# Reviewing a minibinder against peptide deformylase

The binder covers a surface of helices, strands and loops on bacterial peptide deformylase, where hydrophobic side chains lie among charged ones. Every structure and binding outcome described here comes from computation, not measurement.

Target sequence: MILEVRKWPDPVLLKSAEPVTEFDSRLKHFVEDMFETMYAEKGVGLAAPQVGESKRIFVVNCSFEEDGVDGEIALINPEIVATDEEYMAEEGCLSFPGVRAKVKRYHRATIKFQDVKGKWHEIEGEELLAQAFQHELDHLNGKVFIDFLDEAQLASIRKELEALKREFKRRQPSALAR

Starting binder, a helical design of 63 residues: SEEDRELVKQMFELIRIIEEDYKKGIITREEMMKLLNKFIGHPDAKEMIKEVREELEKLRARN

Backbone model:
């Protein structure tokens, strides 16, 4: 099932997500829906808060083979435990249509996480995968990539951010009462 | 849809090509990451693919 991608400043994006404690068929089906949603949005990563679920889950695929599944990773209760070699990465986000900015990231990130069966894994991601780990984990902590920008960077995207705020307010049921 | 599956296929083929060009020394690590970063949160897949292809051709042609 394709899930709705929530757009900033939706409050669900700004919350710290809750740990997953039940590793059942509902979790597996949700993860499948997250991958379907990620591909429909043409993304390489997607966090559960972005689809309205405040749970510590994200999915990535940064290296896809023609037969389709080799690069898929579902990360439950993830924690980055090591990083190395920083750079400035230009990023956008599915929850910020039309906005891009440079943020500090690491070329390598080691992440500890559970799979959908609750088994712990630890892997080192490099390059695009490392960037995706960092980007998606921030969502689980209620942080979005614009939270890392200085005042000059924020000023340069102010019009785009204001447009997003107007669009979100326009879609609120209470906006008609105002 | 069939168009959406084709776009996803093209996206991942470009990721593979970019990583291979880096491994071959055709592009630098910084150039690779600049191209790959376009796959993070781009709102328009067709425009993203076009931008990546154009920049990659430019980088390849300088040699």
């Amino acid at each position: 099932m394709i899930l709705e991608v929530r757009k900033w400043p939706d409050p669900v994006l700004l919350k710290s997500a809750e740990p997953v404690t039940e590793f059942d068929s509902r979790l597996k089906h949700f993860v499948e829906d997250m991958f379907e949603t990620m591909y429909a949005e043409k993304g390489v990563g997607l966090a559960a808060p972005q689809v309205g679920e405040s749970k510590r889950i994200f999915v990535v695929n940064c290296s896809f083979e023609e037969d389709g599944v080799d690069g898929e990773i579902a990360l439950i209760n993830p924690e980055i435990v090591a990083t190395d070699e920083e750079y400035m990465a230009e990023e956008g986000c599915l929850s910020f249509p039309g906005v891009r900015a440079k943020v500090k990231r690491y070329h390598r990130a080691t992440i500890k996480f559970q799979d959908v069966k609750g088994k712990w894994h630890e892997i080192e991601g490099e390059e695009l995968l490392a960037q995706a780990f960092q980007h998606e984990l921030d969502h689980l902590n209620g942080k979005v990539f614009i939270d890392f920008l200085d005042e000059a960077q924020l000023a340069s995207i102010r019009k785009e951010l204001e447009a997003l705020k107007r669009e979100f307010k326009r879609r609120q049921p209470s906006a008609l009462a105002r | 849809s069939e168009e959406d599956r084709e776009l996803v296929k093209q996206m991942f083929e470009l990721i593979r090509i970019i990583e291979e060009d880096y491994k071959k020394g055709i592009i630098t690590r910084e150039e690779m990451m600049k191209l790959l970063n376009k796959f993070i949160g781009h709102p328009d897949a067709k425009e993203m693919i076009k931008e990546v292809r154009e920049e990659l051709e430019k980088l390849r042609a300088r040699n």

Each candidate makes substitutions in the template, the best binder so far, and is compared with it.

## Candidate 1: leucine 7 to alanine, phenylalanine 12 to arginine

In the binder's first helix, Leu7 rests on target Lys42, and Phe12 nestles among target Tyr39, Asn61, Cys62 and Phe64. Once both substitutions are made, the predicted interaction is severely undermined. No reliable pose emerges. Placing a charge in an aromatic patch is a plausible cause, though shortening Leu7 may contribute.

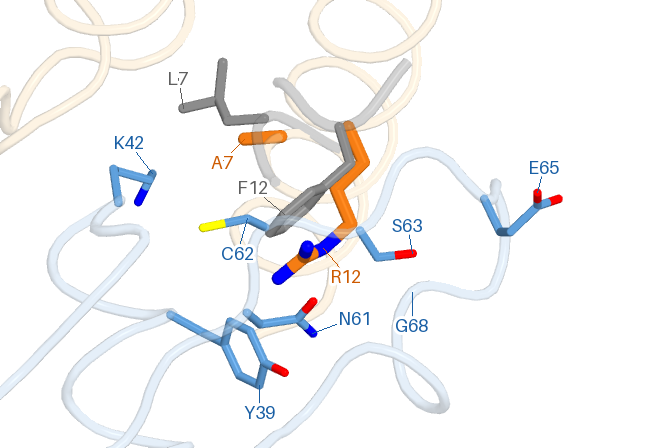
Phenylalanine 12 to arginine and leucine 7 to alanine near target Tyr39, Lys42 and Asn61, with old side chains gray, new ones orange and target residues blue. Only one of the repeated predictions is pictured each time, with dashes for its possible hydrogen bonds; a bond that most other predictions lack is treated as absent in the text.

## Candidate 2: histidine 42 to glycine

Binder loop residue His42 only grazes target Leu94 and Arg100. The variant is predicted to associate about as readily as the template, which is retained. Glycine brushes the same residues and target Glu41, suggesting that the histidine ring adds little.

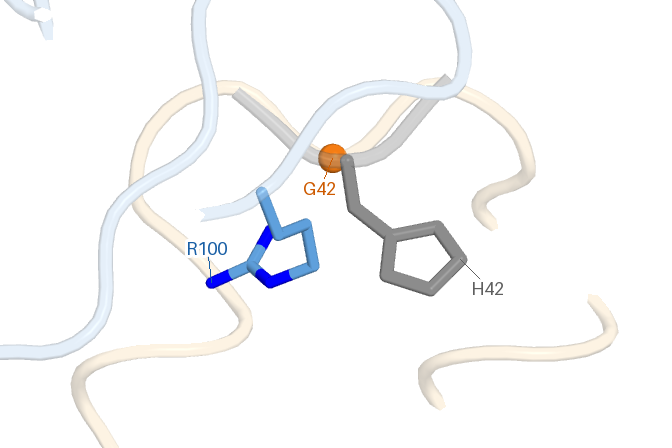
Histidine 42 to glycine beside target Arg100.

## Candidate 3: glutamate 19 to arginine, leucine 36 to phenylalanine

Binder Glu19, in the first helix, has no lasting target contact, while Leu36, in the second, lies against target Leu128. Computationally, this candidate binds unfavorably compared with the template. Arg19 reaches target Phe64 and Phe36 still meets target Leu128, but binder Ile40 loses that leucine. The ring may crowd Ile40, although neither substitution is tested alone.

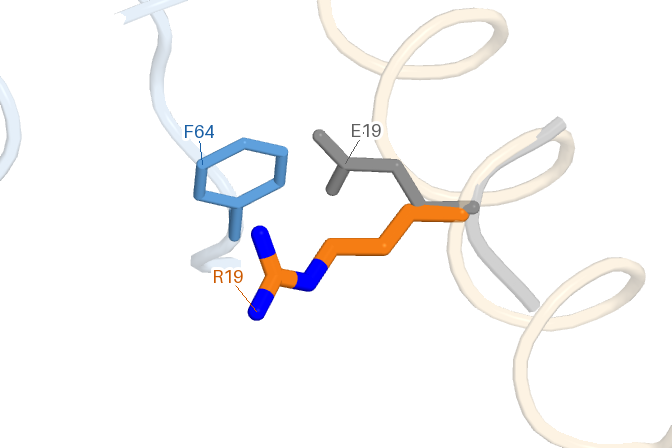
Glutamate 19 to arginine beside target Phe64.

## Candidate 4: aspartate 4 to glutamate, methionine 48 to serine

Binder Asp4, in the first helix, forms a salt bridge with target Lys42, which third-helix Met48 just brushes. With both replaced, the predicted interaction is roughly preserved, and the template stays. Glu4 keeps the bridge, as conserving the charge would suggest, and Ser48 makes no persistent contact.

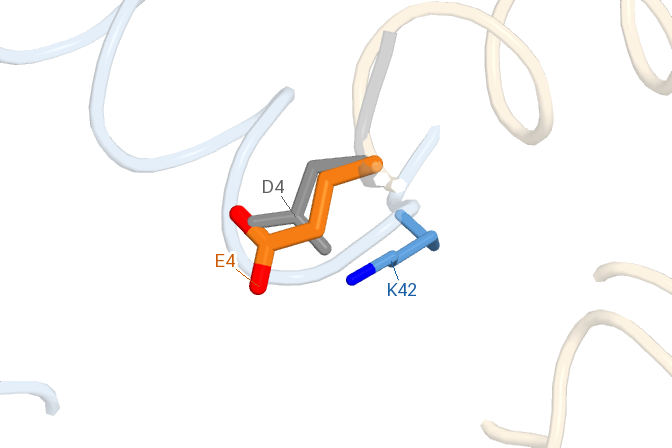
Aspartate 4 to glutamate beside target Lys42.

## Candidate 5: lysine 38 to isoleucine, glycine 41 to isoleucine

Binder Lys38, in the second helix, grazes target Arg100, and loop residue Gly41 shares a backbone hydrogen bond with target Cys93. The variant is expected to associate far less readily than the template. Ile38 disengages, Ile41 meets target Glu90 and Arg100, and binder Ile40 loses its backbone bond to target Gly92 and its packing against Leu128 and Gln131. A branched residue replacing glycine may distort the loop.

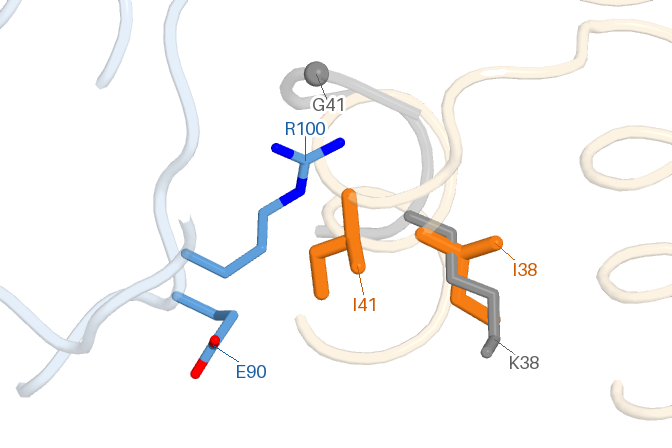
Glycine 41 to isoleucine and lysine 38 to isoleucine near target Glu90 and Arg100, with the old binder overlaid on the new pose.

## Candidate 6: aspartate 4 to leucine, isoleucine 15 to leucine

In the binder's first helix, Asp4 pairs with target Lys42 and Ile15 contacts target Leu128. In the computation, this binder compares very unfavorably with the template. Its placement is uncertain. Leucine cannot form the salt bridge, and altered branching at position 15 may spoil the fit, but the effects cannot be separated.

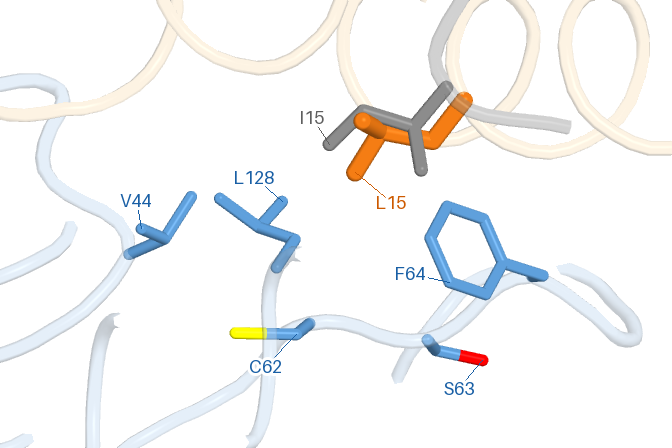
Isoleucine 15 to leucine near target Val44, Phe64 and Leu128.

## Candidate 7: lysine 9 to arginine, asparagine 37 to histidine

Binder Lys9, in the first helix, makes no stable contact. Second-helix Asn37 touches target Glu90 and hydrogen-bonds to target Arg100 and Gln131. Once both are changed, the modelled interaction is greatly weakened. Arg9 stays unengaged, while His37 keeps those partners and adds target Ala89 and a bond to the Glu90 backbone. However, binder Ile40 suffers the same losses as in candidate 5, so local gains may come at the loop's expense.

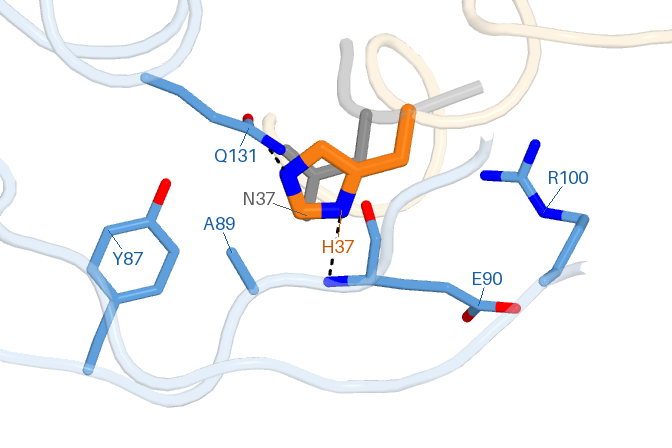
Asparagine 37 to histidine near target Ala89, Glu90, Arg100 and Gln131.

## Candidate 8: methionine 33 to glutamate

Binder Met33, in the second helix, lies against target Tyr87 and Glu127. The glutamate variant is predicted to associate much less readily than the template. It finds no dependable pose, probably because the new carboxylate is repelled by target Glu127.

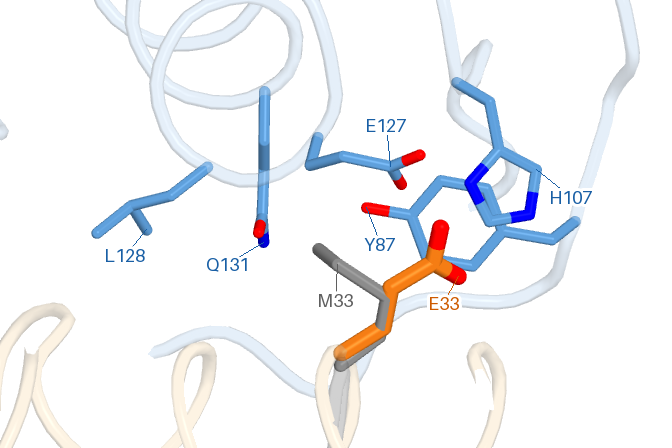
Methionine 33 to glutamate, overlaid on the earlier pose, near target Tyr87 and Glu127.

## Candidate 9: methionine 48 to alanine

Binder Met48 makes only glancing contact with target Lys42. Computationally, the alanine variant binds favorably compared with the template and replaces it. Ala48 has no lasting target contact, and binder Leu7 loses its contact with target Lys42, so the contacts do not explain the gain. Alanine favors helices more than serine does, which might account for the difference from candidate 4.

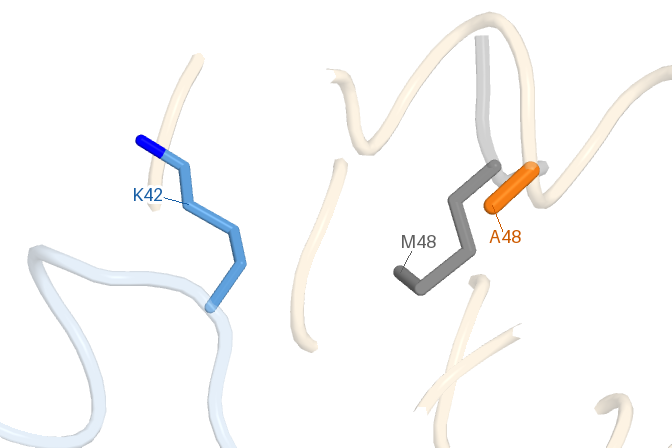
Methionine 48 to alanine near target Lys42.

## Candidate 10: phenylalanine 12 to tyrosine, leucine 36 to tyrosine

Binder Phe12 sits among target Tyr39, Asn61, Cys62 and Phe64, and Leu36 meets target Leu128. Once both become tyrosine, the predicted interaction is strengthened, making this the template. Tyr12 keeps its neighbors, adds target Ser63 and hydrogen-bonds to the Asn61 backbone, while Tyr36 stays on target Leu128. Binder Leu7 also regains target Lys42. Adding a polar anchor while retaining aromatic packing may help, though neither tyrosine can be credited alone.

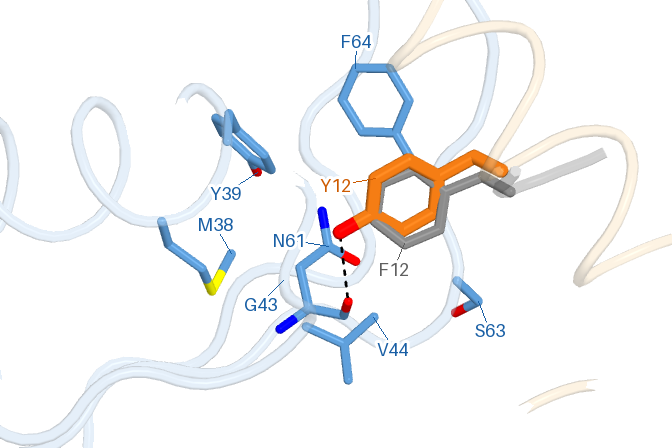
Phenylalanine 12 to tyrosine near target Tyr39, Asn61, Ser63 and Phe64.

## Candidate 11: valine 8 to proline, isoleucine 15 to leucine

Binder Val8 touches target Tyr39 and Lys42, and Ile15 touches target Leu128. This variant is expected to associate far less readily than the template. No convincing pose results. Proline may disrupt the first helix, but Leu15, shared with candidate 6, is also suspect.

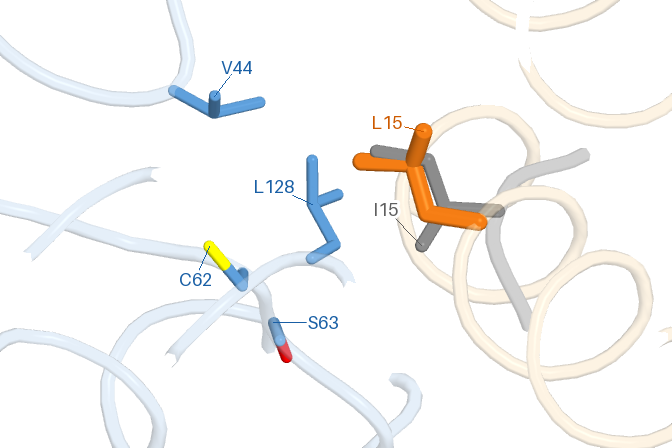
Isoleucine 15 to leucine near target Val44, Cys62 and Leu128.

## Candidate 12: isoleucine 40 to methionine

In the current template, binder loop residue Ile40 fits against target Gly43, Val44 and Leu128. Computed binding with methionine is much poorer. The binder cannot be placed reliably, suggesting that this site needs isoleucine's compact, branched shape as well as its hydrophobicity.

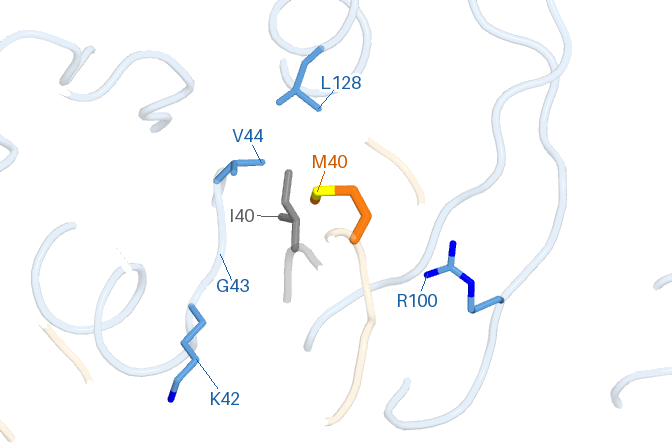
Isoleucine 40 to methionine near target Gly43, Val44 and Leu128.

## Candidate 13: methionine 11 to phenylalanine

Binder Met11, in the first helix, leans on target Lys42. Once it is replaced, the predicted interaction is sharply undermined. Phe11 still touches the lysine, but binder Asp4 loses its salt bridge and Tyr12 loses its packing and hydrogen bond with target Asn61. The rigid ring probably shifts the helix.

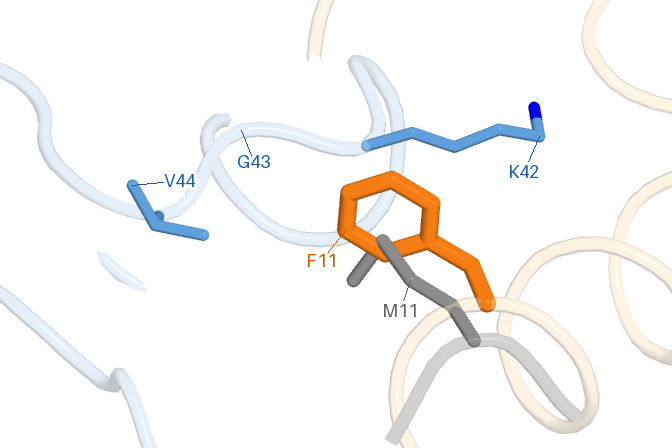
Methionine 11 to phenylalanine near target Lys42, Gly43 and Val44.

## Candidate 14: arginine 29 to tyrosine

Binder Arg29, in the second helix, forms salt bridges with target Glu85 and Glu127 and hydrogen-bonds to target His107, despite the target's nearby Arg108. The tyrosine variant is predicted to associate far less readily than the template. It has no trustworthy pose, most likely because a neutral ring cannot replace those charge pairs.

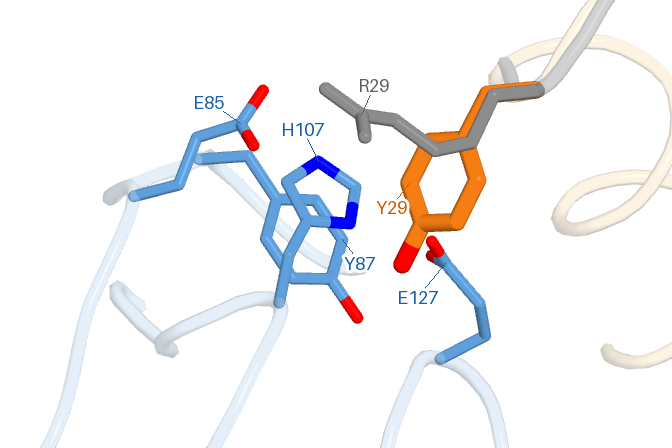
Arginine 29 to tyrosine, overlaid on the earlier pose, near target Glu85, His107 and Glu127.

## Candidate 15: leucine 7 to glutamate, methionine 33 to isoleucine

Binder Leu7 contacts target Lys42, and Met33 now rests on target Glu127. Computationally, the candidate binds very unfavorably compared with the template. Its position is unresolved. Lost hydrophobic packing at position 7 or awkward branching at position 33 could be responsible.

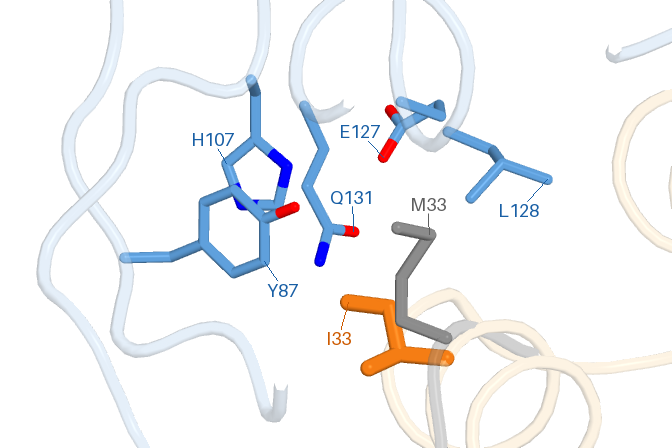
Methionine 33 to isoleucine near target Tyr87, Glu127 and Leu128.

## Candidate 16: methionine 33 to proline, asparagine 37 to serine

Binder Met33 touches target Glu127, while Asn37 meets target Glu90 and hydrogen-bonds to target Arg100. With both substitutions made, the modelled interaction is strengthened, and this becomes the template. Pro33 settles against target Ala89, and Ser37 retains Glu90 and a bond to Arg100. Smaller residues may fit better against this target strand, despite proline's usual cost in a helix, but their separate contributions are unknown.

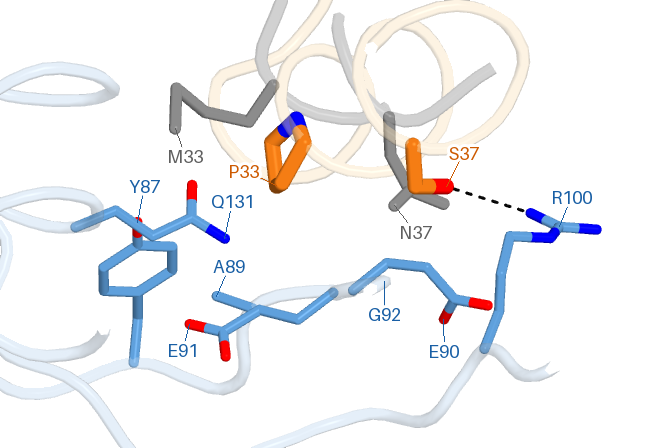
Methionine 33 to proline and asparagine 37 to serine near target Ala89, Glu90 and Arg100.

## Candidate 17: arginine 16 to aspartate, tyrosine 22 to alanine

In the binder's first helix, Arg16 skims target Phe64 and Tyr22 skims target Glu127. The variant is expected to associate much less readily than the template. No clear pose emerges, which such light contacts hardly explain. Aspartate may repel target Glu65, or removing the tyrosine may loosen the binder's fold.

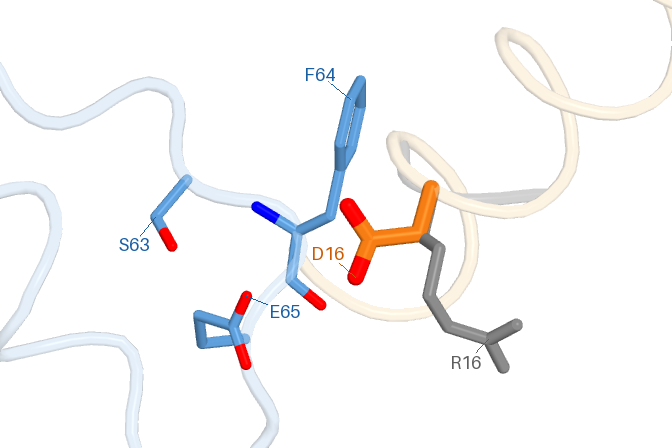
Arginine 16 to aspartate, overlaid on the earlier pose, near target Ser63, Phe64 and Glu65.

## The final design and what the target favors

Candidate 16 is the best design, with predicted binding far better than at the start. It carries phenylalanine 12 to tyrosine, methionine 33 to proline, leucine 36 to tyrosine, asparagine 37 to serine and methionine 48 to alanine.

Final sequence: SEEDRELVKQMYELIRIIEEDYKKGIITREEMPKLYSKFIGHPDAKEAIKEVREELEKLRARN

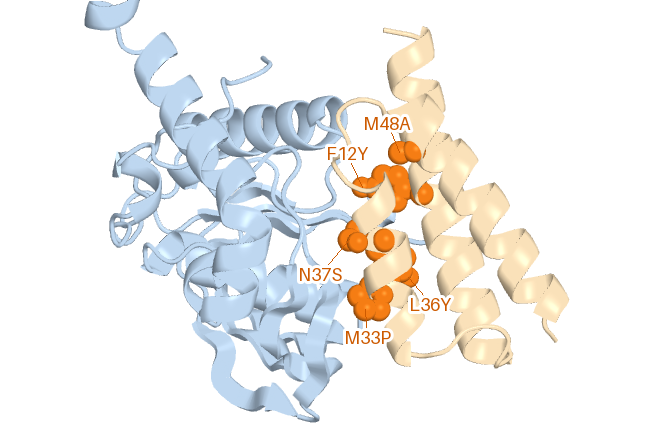
The final complex, with the target pale blue, the binder pale orange and side chains that differ from the start as orange spheres.

Along the binder's first helix, the predictions favor an acid at position 4 and nonpolar Leu7, Val8 and Met11 around target Lys42. They favor tyrosines at binder positions 12 and 36, tested together, the first reaching the target's Asn61 backbone and the second joining binder Ile15 and Ile40 around target Leu128. On the second helix, they favor Arg29 facing target Glu85 and Glu127, and the compact pair Pro33 and Ser37. Alanine suits position 48.

The predictions argue against an acid at binder position 33, phenylalanine at 11, methionine at 40 and losing the charge at 29. With less certainty, because the changes come in pairs, they also discourage a charge at 7 or 12, proline at 8, leucine at 15, bulk at 37 or 41, and replacing Arg16 and Tyr22 together.